# Substitutions in a minibinder against a Brevibacillus SCP2 domain-containing protein

The binder covered a largely helical surface of the target, an SCP2 domain-containing protein from Brevibacillus. A methionine-rich patch lay beside a stretch of leucines and polar residues.

Target sequence: MTVQETMAALADKINANPAGLEGLRAVFHFQLKDSGLFQITFSENAVSVVEGGPDEAACILEMSDSNFIKLVRGELNPTMAFMMGKLKVKGDLGLSLKLQSILQKYQ

Starting binder, 79 residues: EEEVEEFKRELESMSDEEFRAFRRYAIRIEPEFLRLVIRAANSGDPEDRPYLGVFIEELKFLLRILEVVERERRRRGLD

This is the structural model for those sequences.
């Protein structure tokens, strides 16, 4: 699966049953090595994905495309990835851990 | 389990210089995770409170990883 397919599938799962978001309101930027910049916005009851970064993000995640796919699938532990330099976090580290918790709910 | 074993192999492959630099970095991460736990526990902040358990579990995992780092330091004979 591509990054685009992975993002679309995740967004579809969340929007079909958004209770797992637990009211999260946040803007994330994903700076992916090959696919470039994507923005994911959580709006309590929905998620949106757009190419680029039109809004300010409280949390910026930098990683390879393959590690992004693993993260969404629950195959990459973010704490380990952060320790090993496979995941760089700028901004609110707590938001990155909240994101990981949400992704686990939609595996 | 598999992630921890992969981590151990990566530690073992480092030079002593690389290992010491990595250890200094790894030790600095613990206070950041502890701060998140304290923030969630003390504030009653509705945005953090549901994630207290998540933050605690990630801190516990980090502490386990730091134990692996200390075992590797001893194996190398570094003080």
């Amino acid at each position: 699966m591509t990054v685009q397919e992975t993002m679309a599938a995740l967004a579809d799962k969340i929007n079909a049953n958004p209770a797992g978001l637990e009211g999260l309101r946040a803007v994330f930027h994903f700076q992916l090595k090959d696919s470039g910049l994507f923005q994911i916005t959580f709006s309590e009851n929905a998620v949106s994905v757009v190419e680029g970064g039109p809004d300010e993000a409280a949390c910026i995640l930098e990683m390879s495309d393959s590690n992004f796919i693993k993260l969404v699938r629950g195959e990459l532990n973010p704490t380990m990835a952060f320790m090993m330099g496979k995941l760089k976090v700028k901004g609110d580290l707590g938001l990155s851990l909240k994101l990981q918790s949400i992704l686990q709910k939609y595996q | 389990e598999e992630e921890v074993e992969e981590f151990k192999r990566e530690l073992e492959s480092m030079s002593d210089e690389e290992f010491r630099a990595f250890r200094r970095y790894a030790i600095r991460i613990e206070p950041e995770f502890l701060r998140l736990v304290i923030r969630a526990a003390n504030s009653g902040d509705p945005e953090d409170r549901p994630y207290l358990g998540v933050f605690i579990e990630e801190l516990k995992f980090l502490l386990r990883i730091l134990e692996v780092v200390e075992r590797e330091r001893r194996r190398r004979g570094l003080d």

The binder's first two helices lay against target Met80, Phe82, Met83 and Met84, with the second continuing to Leu93 and Gly94. Its third helix ran from target Lys98 and Ser101 past Leu97 to Thr79 and Met80.

All structures and binding outcomes here were predicted from models, not measured. Each trial altered the reference, the best binder up to that point.

## Trial 1: glutamate in place of Arg39, glutamine in place of Asp48, serine in place of Tyr51

These substitutions were predicted to weaken affinity. Binder Arg39 in helix 2 and Asp48 in the following loop lost their salt bridges to target Asp92 and Lys98. In helix 3, Ser51 hydrogen-bonded to target Lys98 but gave up the ring's packing against it and Ser101. One hydrogen bond probably could not repay those losses.

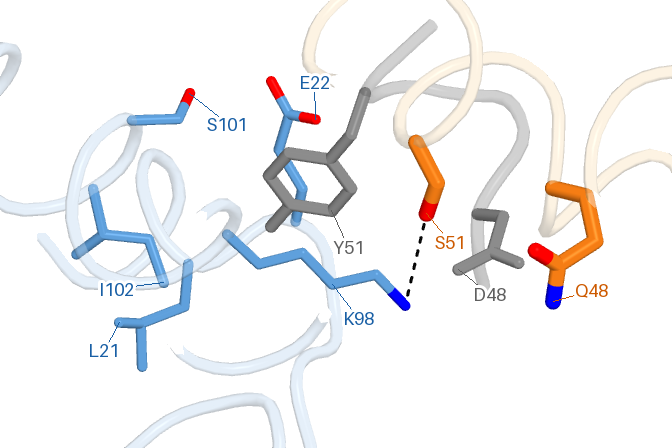
Ser51 and Gln48 near target Lys98 and Ser101, with old side chains gray, new ones orange and target residues blue. Here and below, any dashes link polar atoms that lie close in one sampled model; the text goes by what most predictions agree on, which may be fewer bonds.

## Trial 2: methionine in place of Leu36, valine in place of Phe55

Predicted affinity stood far below that of the reference, and the variant could not be placed reliably on the target. Binder Leu36 (helix 2) had covered target Leu93 and Gly94, and Phe55 (helix 3) had covered Gly94, Leu97 and Lys98. A shorter valine may have left a gap in this hydrophobic cluster.

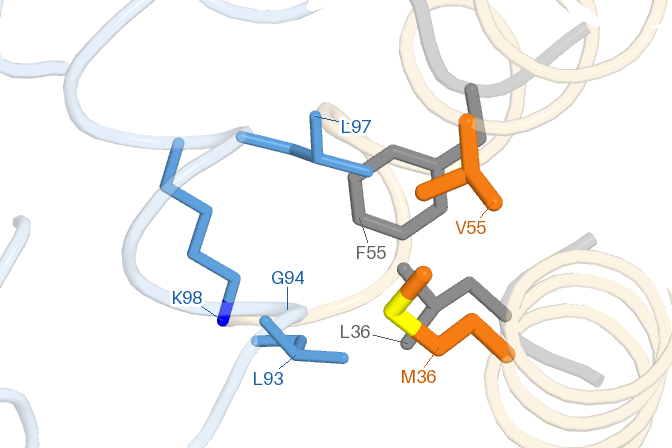
Met36 and Val55 with target Leu93, Gly94, Leu97 and Lys98.

## Trial 3: methionine in place of Glu10, isoleucine in place of Leu36, phenylalanine in place of Tyr51

The predicted effect on binding was an improvement, and this variant became the reference. Met10 in helix 1 kept the contact with target Met84, now without a charge. Ile36 added target Leu97 to its partners, while Phe51 stayed on target Lys98 and Ser101 and also reached Glu22. Better nonpolar packing was a plausible cause, though no single substitution could be credited.

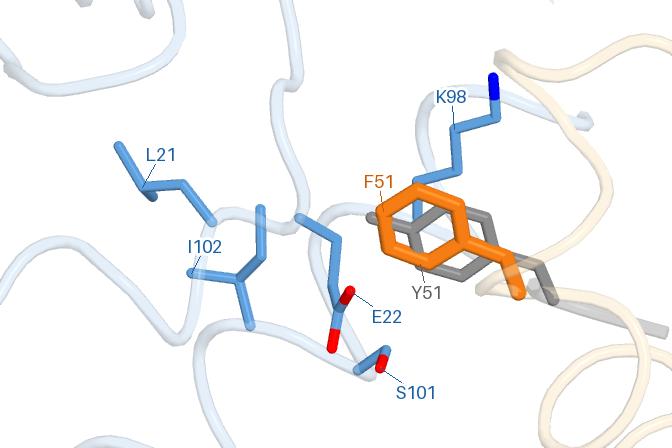
Phe51 in place of tyrosine near target Glu22, Lys98 and Ser101.

## Trial 4: glycine in place of Val54, valine in place of Phe55, glutamate in place of Val68

This helix 3 variant was expected to be less able to bind. Gly54 lost the contact with target Ser101, and Val55 kept target Leu97 but not Lys98. Position 68 made no lasting contact either way. Thinner packing, and glycine's tendency to loosen helices, could both have contributed.

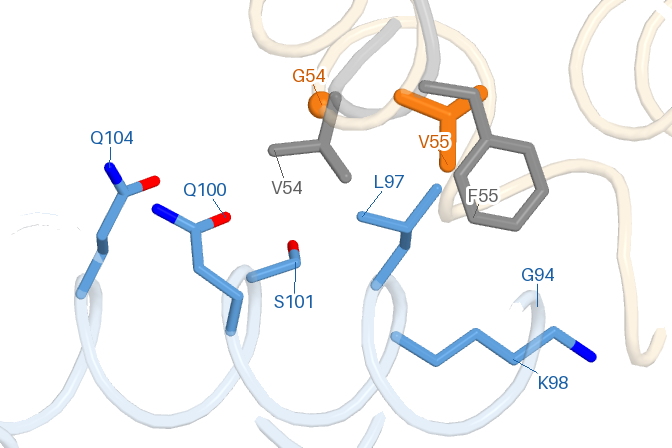
Gly54 and Val55 facing target Leu97, Lys98 and Ser101.

## Trial 5: asparagine in place of Glu3, glutamate in place of Phe51, valine in place of Leu66

These substitutions were predicted to weaken affinity greatly, and no dependable binding arrangement emerged. Binder Glu3 in helix 1 had hydrogen-bonded to the backbone of target Asn77, whereas Leu66 in helix 3 only grazed target Met83. Glu51 put a charge where a ring had met target Glu22, possibly causing repulsion.

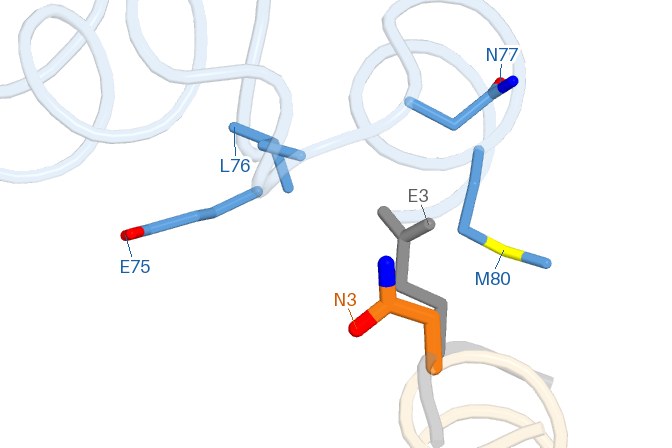
Asn3 near target Leu76, Asn77 and Met80, with the variant laid onto the earlier design's pose.

## Trial 6: tyrosine in place of Phe7, histidine in place of Phe22

Predicted affinity stood about level with the reference, which was kept. Tyr7 in helix 1 retained target Met80 and Met84 and added Met83. Binder position 22, in helix 2, only brushed target Met83 with either ring. Both swaps preserved an aromatic side chain, which may explain the tolerance.

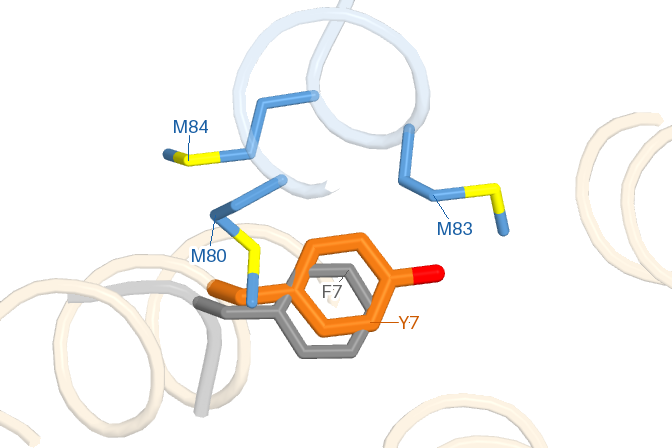
Tyr7 beside target Met80, Met83 and Met84.

## Trial 7: tyrosine in place of Phe7, histidine in place of Phe22, alanine in place of Glu67

The predicted effect was roughly neutral, so the reference stayed. Tyr7 and His22 behaved as before. Position 67 in helix 3 had no persistent target partner as glutamate or alanine, consistent with its making little difference.

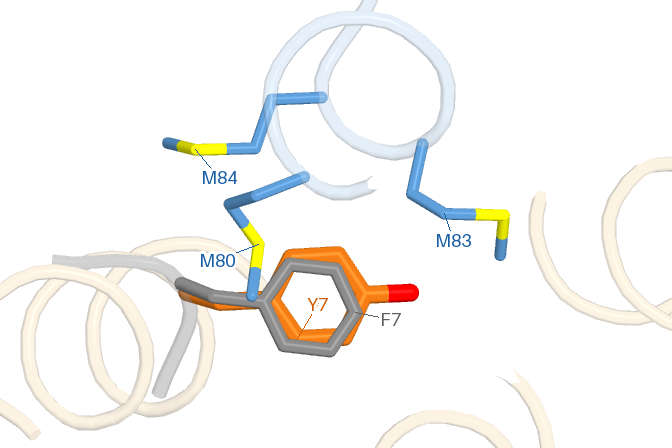
Tyr7 in place of phenylalanine, with target Met80, Met83 and Met84.

## Trial 8: tyrosine in place of Phe7, valine in place of Phe33

This variant was expected to bind about as well as the reference and was not adopted. In helix 2, Val33 kept target Leu97 but lost Thr79 and Leu93. Tyr7 left target Met84 and hydrogen-bonded to Asn77, while binder Phe22 gained target Met80 and Met84. This rearrangement may have offset the missing ring.

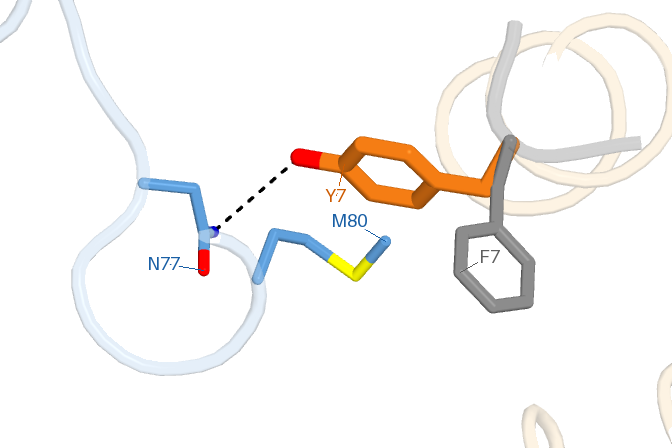
Tyr7 near target Asn77 and Met80, with the old binder laid onto the new pose.

## Trial 9: phenylalanine in place of Glu3, tryptophan in place of Tyr25, glutamate in place of Phe33

These substitutions were predicted to weaken affinity sharply, leaving the binder's placement uncertain. Binder Glu3 and Tyr25 (helix 2) had hydrogen-bonded to the target backbone at Asn77 and Phe82. Phenylalanine could not replace the first bond, and Glu33 brought a charge to a site that had faced target Leu93 and Leu97. Either could have been costly.

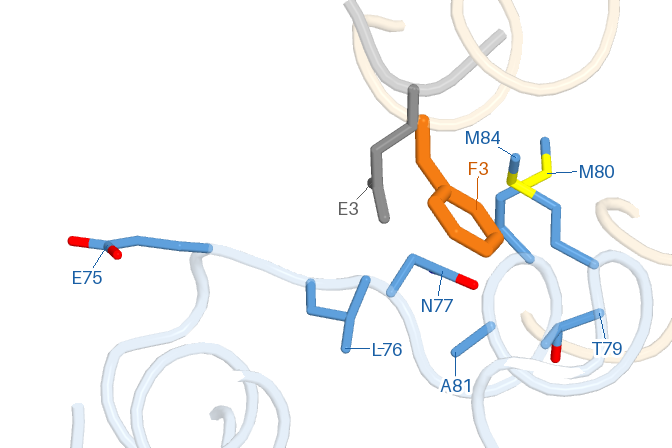
Phe3 near target Leu76, Asn77 and Met80, with the variant overlaid on the earlier design's pose.

## Trial 10: tyrosine in place of Phe7, histidine in place of Phe22, phenylalanine in place of Tyr25

Predicted affinity stood above that of the reference, and all three were carried forward. Tyr7 and His22 had been neutral together in trial 6, which pointed to Phe25. It traded tyrosine's backbone hydrogen bond for packing on target Phe82 and Met83, suggesting that this patch preferred a wholly nonpolar ring.

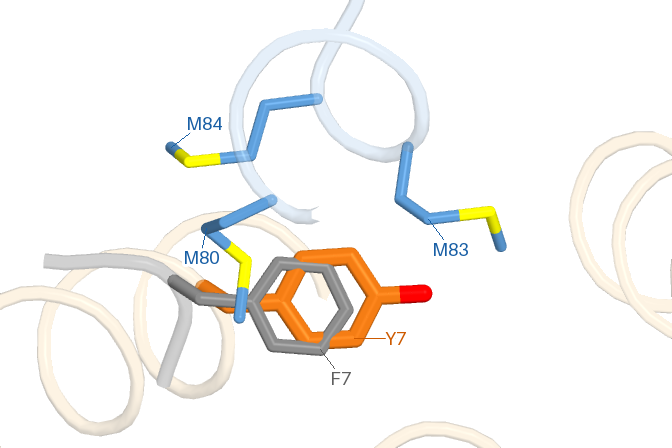
Tyr7 against target Met80, Met83 and Met84.

## Trial 11: leucine in place of Phe25, arginine in place of Glu58, leucine in place of Ile65

The predicted effect was a reduction in binding. Leu25 lost the ring's contacts with target Phe82 and Met83. In helix 3, Arg58 gained a hydrogen bond to target Gln104 but lost glutamate's bond to Thr79, while Leu65 kept target Met80 and Met83. The first two substitutions seemed the likelier causes.

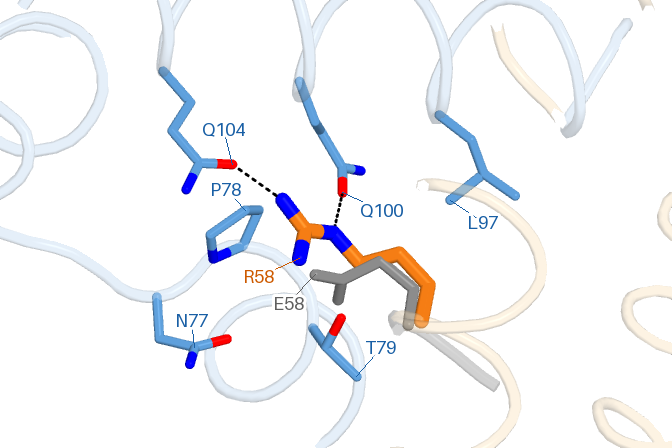
Arg58 among target Thr79, Leu97, Gln100 and Gln104.

## Trial 12: histidine in place of Glu6, lysine in place of Leu62

This variant was expected to be less able to bind. His6 in helix 1 still touched target Met84 but lost the salt bridge to Lys86. Lys62 in helix 3 still met target Met83, though a charged side chain probably suited that greasy neighbor poorly.

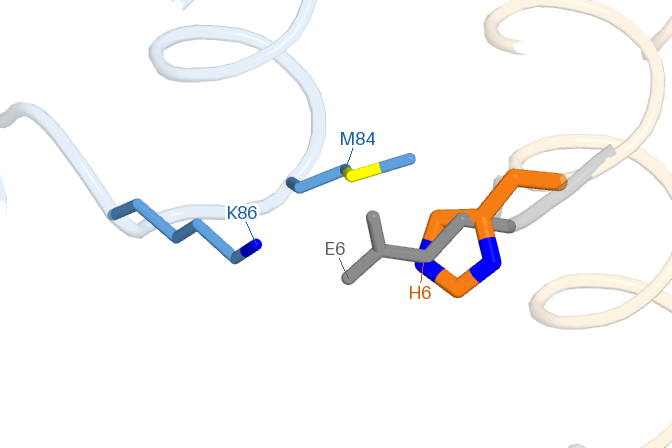
His6 near target Met84 and Lys86.

## Trial 13: phenylalanine in place of Asp48, valine in place of Phe61

These substitutions were predicted to improve affinity and entered the reference. Phe48 replaced a salt bridge with packing on target Lys98, whose long hydrocarbon stem can support a ring. Val61 in helix 3 kept target Asn77, Thr79 and Met80 with less bulk. The binder also gained contacts with target Met80, Met83 and Gln100, perhaps by settling closer.

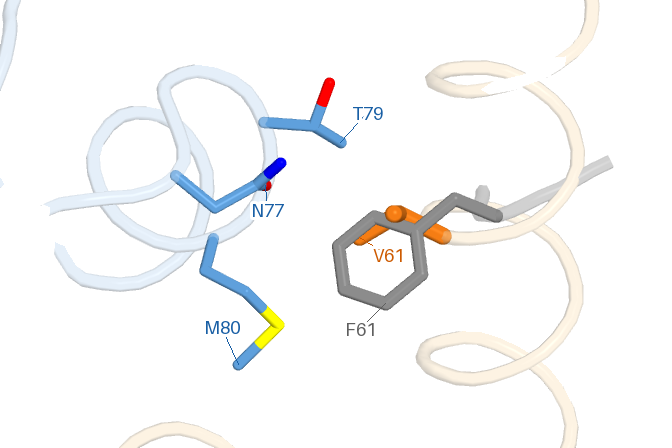
Val61 beside target Asn77, Thr79 and Met80.

## Trial 14: arginine in place of Glu3, phenylalanine in place of Tyr7, valine in place of Phe48

Predicted affinity stood far below that of the reference. Arg3 still touched target Asn77 but lost the backbone hydrogen bond and the packing on Leu76 and Met80. Val48 scarcely reached target Lys98. Phe7 kept tyrosine's partners, so the other two substitutions were more plausible causes.

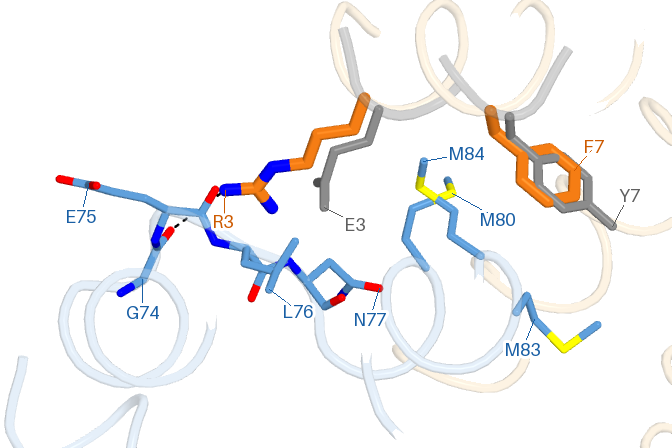
Arg3 and Phe7 with target Leu76, Asn77, Met80, Met83 and Met84.

## Trial 15: glutamine in place of Met10, aspartate in place of Phe51, tyrosine in place of Ile65

The predicted effect was a reduction. Gln10 added a hydrogen bond to the backbone of target Met84. Asp51 formed a salt bridge to target Lys98 and a hydrogen bond to Ser101, but lost Glu22. Tyr65 lost target Thr79, and binder Glu3 lost target Asn77. The new polar bonds apparently did not compensate.

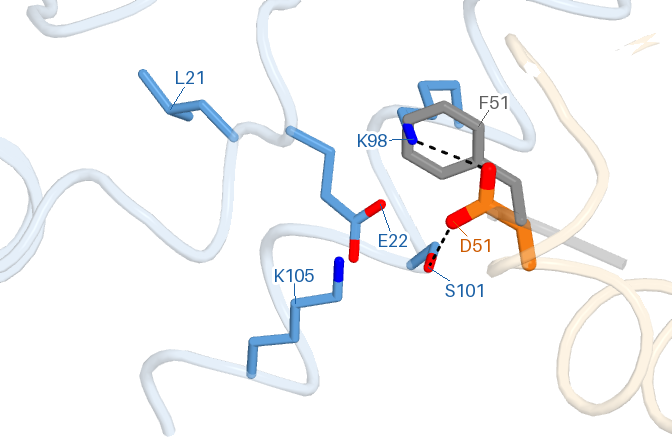
Asp51 near target Glu22, Lys98 and Ser101.

## Trial 16: histidine in place of Phe25, alanine in place of Phe33, tyrosine in place of Phe51

This variant was expected to be less able to bind. His25 kept target Phe82 but lost Met83, Ala33 fell short of target Thr79, Leu93 and Leu97, and Tyr51 lost target Glu22. Reduced hydrophobic coverage was the likely cost.

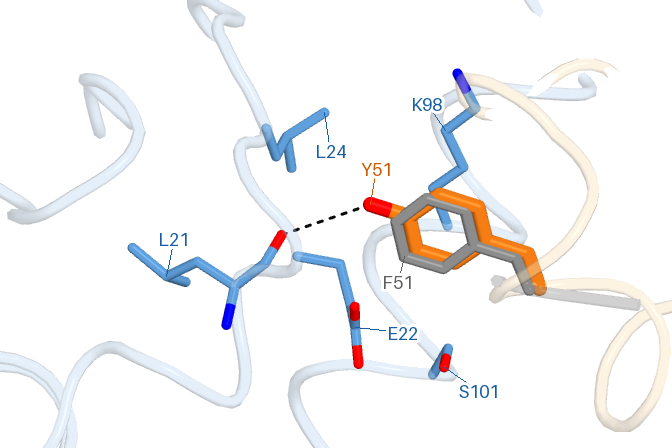
Tyr51 near target Glu22, Lys98 and Ser101.

## The final design

The best binder came from trial 13. It had a confidently modelled interface and was predicted to bind far better than the start. Its new residues were Tyr7, Met10, His22, Phe25, Ile36, Phe48, Phe51 and Val61.

Final sequence: EEEVEEYKRMLESMSDEEFRAHRRFAIRIEPEFLRIVIRAANSGDPEFRPFLGVFIEELKVLLRILEVVERERRRRGLD

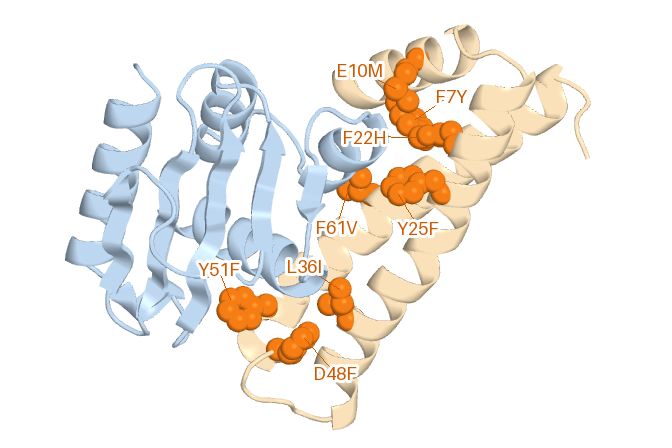
The final complex, with the target pale blue, the binder pale orange and side chains that differ from the start as orange spheres.

## What the target wants

The predictions favored broad nonpolar coverage. Over target Met80 to Met84, that meant an aromatic at binder position 7, methionine at 10, phenylalanine at 25 and aliphatic residues at 61, 62 and 65. Phe25 had the clearest individual support, since most substitutions were tested in groups. Around target Leu93, Leu97 and Lys98, the models favored binder Ile36 and phenylalanines at 48, 51 and 55, with phenylalanine at 33, where valine was tolerated once.

They also favored keeping binder Glu3, Glu6 and Glu58 for their bonds to target Asn77, Lys86 and Thr79, respectively. The changes to avoid, judging from variants with weaker predicted binding, were shrinking binder positions 25, 54 or 55, making 51 polar, and putting a charge at 33 or 62.